Student: The target is a tail protein from a viral metagenome: MAALDLVAEYVPFLRQLKDSGVKRVEFSGAGATLTEIAAAGASGTRIIITGGRMSANGADVVDIVSGASTVKDTLYFAGADTVSLPAGLEMTLDEAMSFDKTGAAVVIRGWVDYVTITDGQPLGIIGLAGRM

The starting minibinder is: SREKNSLVRFIRLLARKHRRFIRRVFREVFEEIDREIREAESRRERRELRRERREARRQYRNNMRQRVQAERDAIQDVLA

Here is the predicted structure of the unmutated complex.
Amino acid sequence: MAALDLVAEYVPFLRQLKDSGVKRVEFSGAGATLTEIAAAGASGTRIIITGGRMSANGADVVDIVSGASTVKDTLYFAGADTVSLPAGLEMTLDEAMSFDKTGAAVVIRGWVDYVTITDGQPLGIIGLAGRM
Amino acid sequence: SREKNSLVRFIRLLARKHRRFIRRVFREVFEEIDREIREAESRRERRELRRERREARRQYRNNMRQRVQAERDAIQDVLA
């Protein structure tokens, strides 16, 4: 049978993660506006969330946005609360990470840990699972 | 330190997902070979299929070993 090498992409990806290191950024915003969390990295890279927390002081709907308008996830606050950010969520190639909120009176605060990786493939937290 | 712990947790999450991926791929391989053994019409054909199954087990072990080593190395480097 043909040789199966299922670690060929995985090993280099782990190397990128350890070489890149993790960056932490604190963010806050009020008003119904797009607020940048982290700028795009070097050309040819994408941002991947490794952890974080977001707090709202009231009910709101908050999108995590790649670039100007690409919604990657939506967080629903029924009232004042704190939630964990989605580890493994990928921004689009060459794009900044932002949040966008509906509630003008609600204040959003938090912090995110993230890496930037060179990625010619969609290797998000579940990208490998898509082959299953 | 907090940043390092976050990365280690993420690497461990990836490890669990990749381990499941390897297992699913090879489960399908073993199921196919076992089906072919059941349907084989000759002792020669069955012997060849059993040889293939042994090779598939070897490949499974190699992939699992390489995965574990890469994960250990990455975590050690992060925590160094």

Tutor: Every structure and outcome here is a computed prediction, not a laboratory measurement.

Student: Is Q59→Y/E71→K bad news for binding?

Tutor: Yes, predicted binding suffers. In the binder's second helix, Q59 rests on target A3 and hydrogen-bonds to the backbone of target L4; tyrosine only leans on L4. Binder E71 hydrogen-bonds to target Y10, while lysine finds no lasting partner. Either loss could matter, and the starting design remains the template.

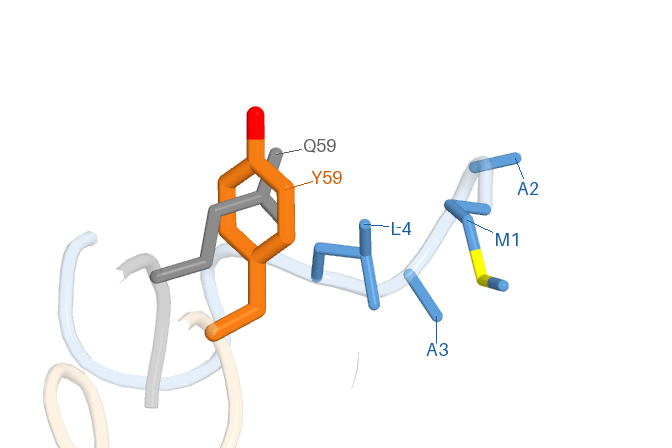
Q59→Y beside target M1 to L4, with the old side chain gray, the new one orange and target residues blue. Each close-up shows one of several predicted models, with close polar atoms joined by dashes; the text counts only contacts that most of the models share.

Student: What about F10→S/R20→A: does it hurt?

Tutor: Yes, badly: the prediction no longer places the binder reliably. F10, in the first helix, lies against target L17, T50 and G88, whereas binder R20 has no regular contact. Trading that large ring for a small polar group is the likelier cause.

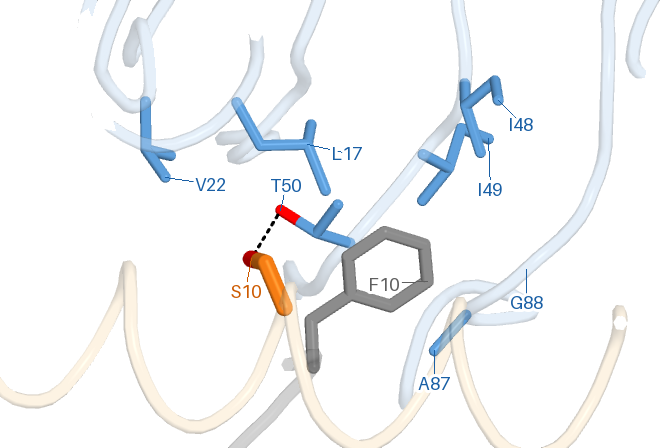
F10→S near target L17, I48, T50 and G88.

Student: Would L7→V/L14→E make a stronger or a weaker candidate?

Tutor: Far weaker, by prediction, with no dependable pose. Binder L7 touches target L17 and V22, and binder L14 meets target F13. Valine has less reach and glutamate brings charge to an oily patch, so both are suspects.

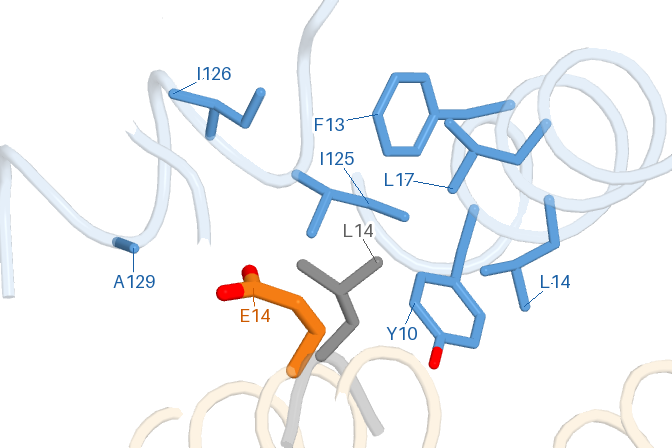
L14→E near target Y10, F13 and L17.

Student: Does R2→F/L7→I/L14→R/D77→N spell trouble?

Tutor: Yes, modelled binding falls sharply and the pose becomes uncertain. Both binder leucines change again, and D77 gives up the charge behind its salt bridge to target K18. Removing binder R2 should ease repulsion from target R24, but any benefit is hidden.

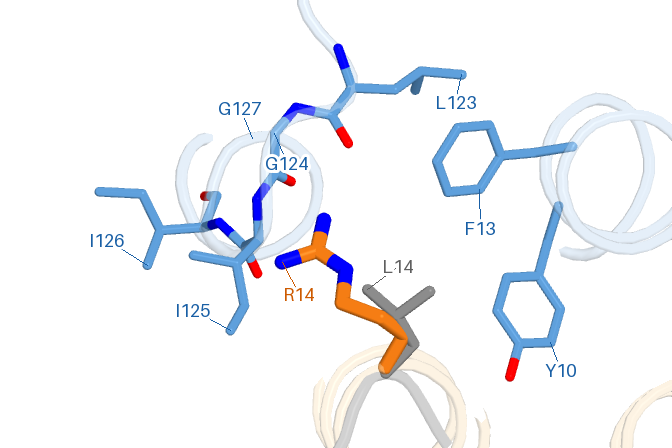
L14→R, laid onto the earlier design's pose, near target Y10, F13 and I125.

Student: Is E3→L/S6→D/K17→S/A70→G bad news for the binder?

Tutor: Yes, very: no convincing complex is predicted. Binder S6 hydrogen-bonds to target T50 and D113, so aspartate there would plausibly repel D113. But the other replacements also alter contacts: binder E3 with target V22 and R24, A70 with target V11, and K17, faintly, with target I126.

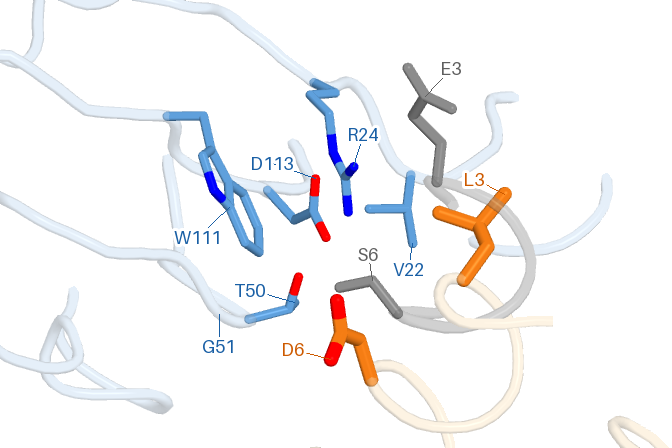
S6→D and E3→L near target V22, R24, T50 and D113.

Student: Would F21→W/Q66→R be stronger or weaker?

Tutor: Stronger, the prediction says, and it becomes the template. Binder R66 keeps glutamine's contact with target V7 and adds a salt bridge to target D5, a plausible source of the gain. W21 stays on target L6 but leaves M132. Elsewhere, binder K17 reaches target L128, and binder D77 loses its salt bridge.

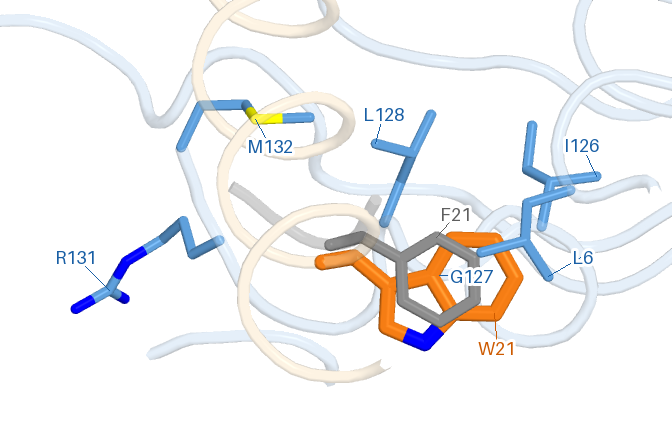
F21→W near target L6, L128 and M132.

Student: Does R2→G/F10→Y set binding back?

Tutor: No, predicted binding rises, and both are carried forward. Glycine removes the positive charge beside target R24, which probably helps. Binder Y10 covers target L17, I48, T50 and G88 just as phenylalanine does, with no new hydrogen bond evident. Binder D77 also regains its bridge, and W21 meets target L128.

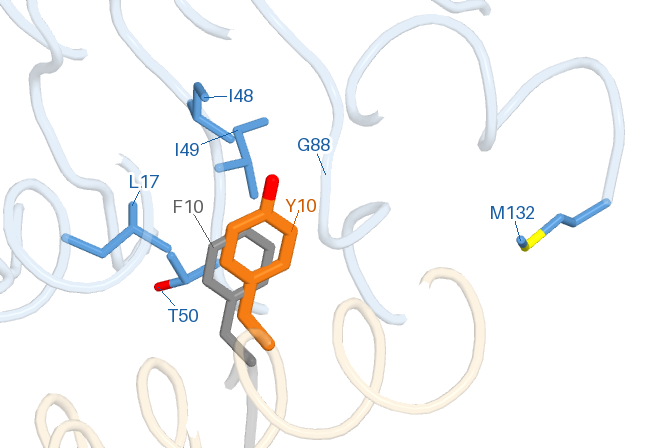
F10→Y near target L17, I48, T50 and G88.

Student: Is Y10→F/L13→M/R20→N/D77→M unfavorable?

Tutor: Yes, expected binding drops. Binder F10 touches target A87 but no longer I48, and M77 lies against target K18 without pairing with its charge. Either could contribute. Binder position 13 still only grazes target A87, and position 20 stays out of contact.

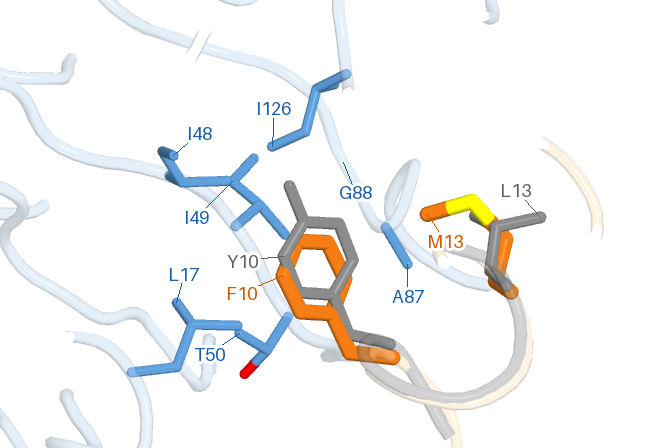
Y10→F and L13→M near target L17, I48, A87 and G88.

Student: Where does L13→A/L14→I/A70→Q/V78→L land, stronger or weaker?

Tutor: Much weaker in the prediction, without a settled pose. Isoleucine branches close to the backbone and may fit target F13 less well than leucine. Larger side chains at binder positions 70 and 78 could also crowd target V11 and K18. Binder L13 has little contact to lose.

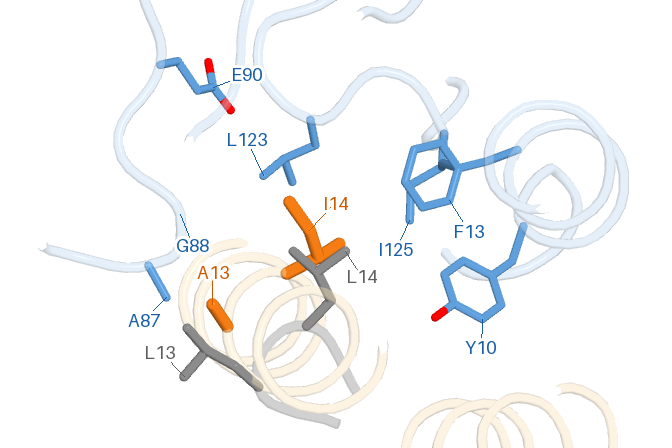
L14→I and L13→A near target Y10, F13 and A87.

Student: Is I22→V/R24→K bad news?

Tutor: No, it's neutral: predicted binding is about the same, so the template stays. Binder V22 still reaches target L6. Binder R24 only skims target L128, so lysine's lack of contact seems to cost little.

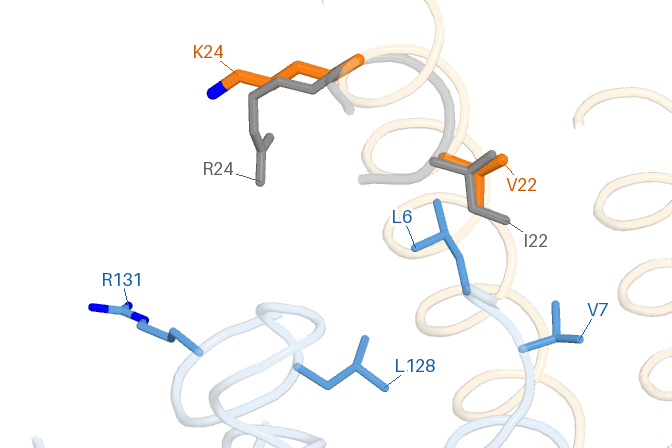
I22→V and R24→K near target L6 and L128.

Student: Does L13→Y/E71→K harm the interface?

Tutor: Yes, computed binding falls steeply. Binder Y13 merely brushes target A87, G88 and A129. K71 again forfeits the hydrogen bond to target Y10, while binder W21 loses target L128 and other contacts shift. These changes don't clearly explain so large a drop.

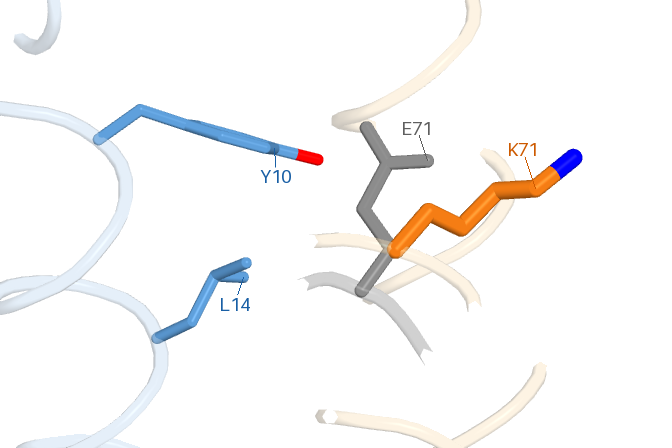
E71→K near target Y10 and L14.

Student: Would W21→I/R66→G bind more strongly or more weakly?

Tutor: More weakly, as modelled. Binder I21 trades target L6 and L128 for I125 and A129. G66 loses the bridge to target D5 and most contact with V7, and glycine may also loosen the helix. The two positions again change together, so their contributions can't be separated.

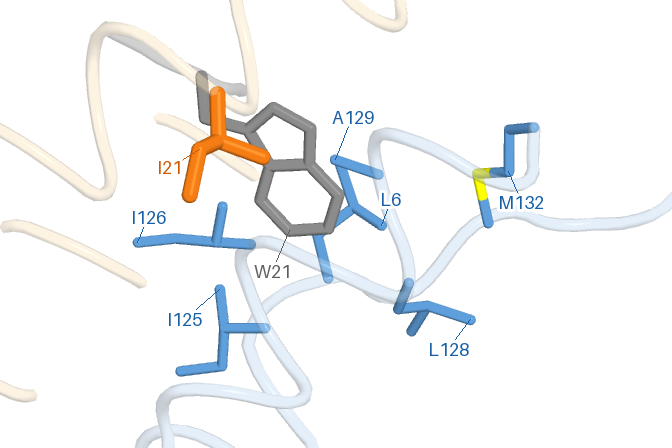
W21→I near target L6, I125, L128 and A129.

Student: Is E3→A/L13→Q/R67→S/A74→N a setback?

Tutor: No, predicted binding improves, making this the template. Binder A3 keeps target V22 while removing an acid beside target D113. N74 settles against target L14 and K18, which alanine hardly reaches. Both may help, while Q13 still only skims target A87. S67 largely lets go of target Y10, as does binder E71, so those contacts appear dispensable here.

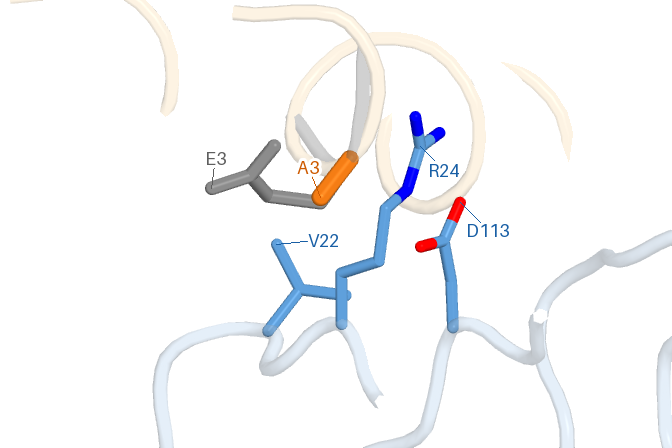
E3→A near target V22, R24 and D113.

Student: Does Y10→K/A70→I count against binding?

Tutor: Yes, heavily: the predicted pose is no longer trustworthy. Binder Y10 spans target L17, I48, T50, A87 and G88, a largely nonpolar surface that charged lysine probably covers poorly. Isoleucine may also be too bulky where binder A70 now meets the target's own Y10.

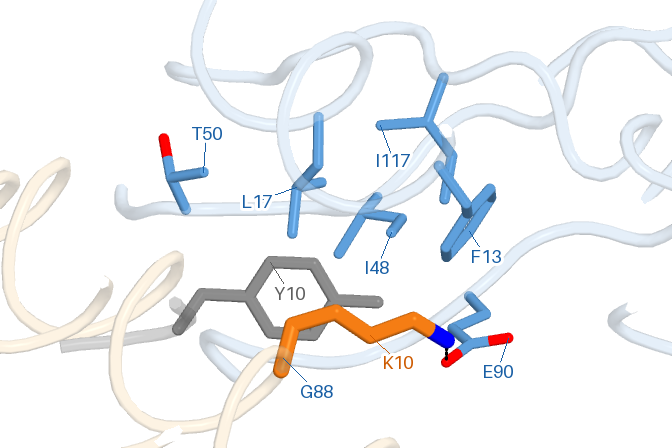
Y10→K near target L17, I48, T50 and G88.

Student: Would G2→W/L14→F be a stronger or a weaker candidate?

Tutor: Far weaker, according to the prediction. Binder W2 lies on target R24 and D113, and F14 touches target Y10 as well as F13. Yet binder S6 loses packing on target T50, I11 loses target L14, and D77 loses its salt bridge. The added bulk may disturb the fit.

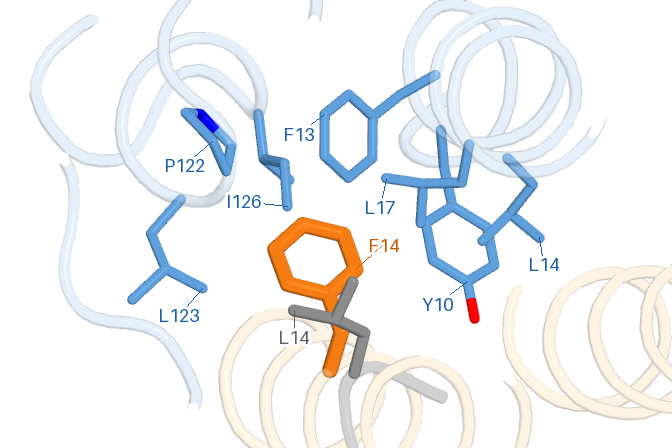
L14→F near target Y10, F13 and L17.

Student: Is K4→A/L7→F/Q13→L/D77→V bad news?

Tutor: Yes, predicted binding suffers greatly. Binder F7 adds target K18 and V115 to leucine's partners, but binder S6, I11 and N63 lose packing, perhaps because the ring is too large. V77 cannot form a salt bridge with target K18. Binder positions 4 and 13 have little contact either way.

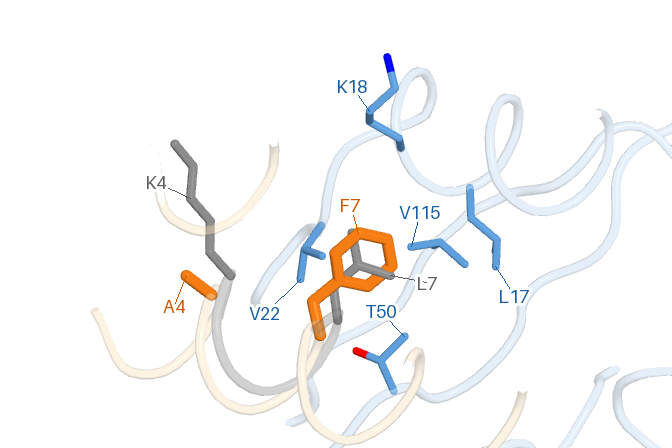
L7→F and K4→A near target L17, K18, V22 and V115.

Student: Which design comes out best overall?

Tutor: The one carrying R2→G/E3→A/F10→Y/L13→Q/F21→W/Q66→R/R67→S/A74→N. It has a confidently modelled interface and is predicted to bind far better than the start.

Its sequence is: SGAKNSLVRYIRQLARKHRRWIRRVFREVFEEIDREIREAESRRERRELRRERREARRQYRNNMRRSVQAERDNIQDVLA

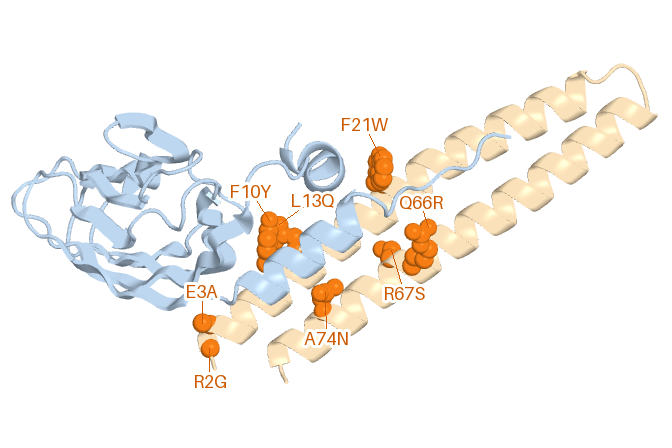
The final complex, with the target pale blue, the binder pale orange and side chains that differ from the start as orange spheres.

Student: So what does this target want from a binder?

Tutor: The predictions favor a close nonpolar fit along the first helix, though replacements always come in groups, so individual preferences are inferences. That means an aromatic ring at binder position 10, preferably tyrosine, over target L17, I48 and G88, flanked by leucines at 7 and 14. Every candidate changing either leucine fares far worse. Binder S6 supplies hydrogen bonds to target T50 and D113.

The target's N-terminal loop lies against both helices. Binder W21, I22, V25 and F26 gather around target L6, with valine tolerated at 22, while binder H18, Q59 and N63 hydrogen-bond to the loop's backbone. On the second helix, the predictions favor R66 opposite target D5, N74 and D77 beside target K18, and a small alanine at 70.

They favor small, neutral side chains at binder positions 2 and 3, and argue against like charges near target R24 or D113, charge at binder positions 10 and 14, and larger rings at 7 or 14, even when those touch more of the target.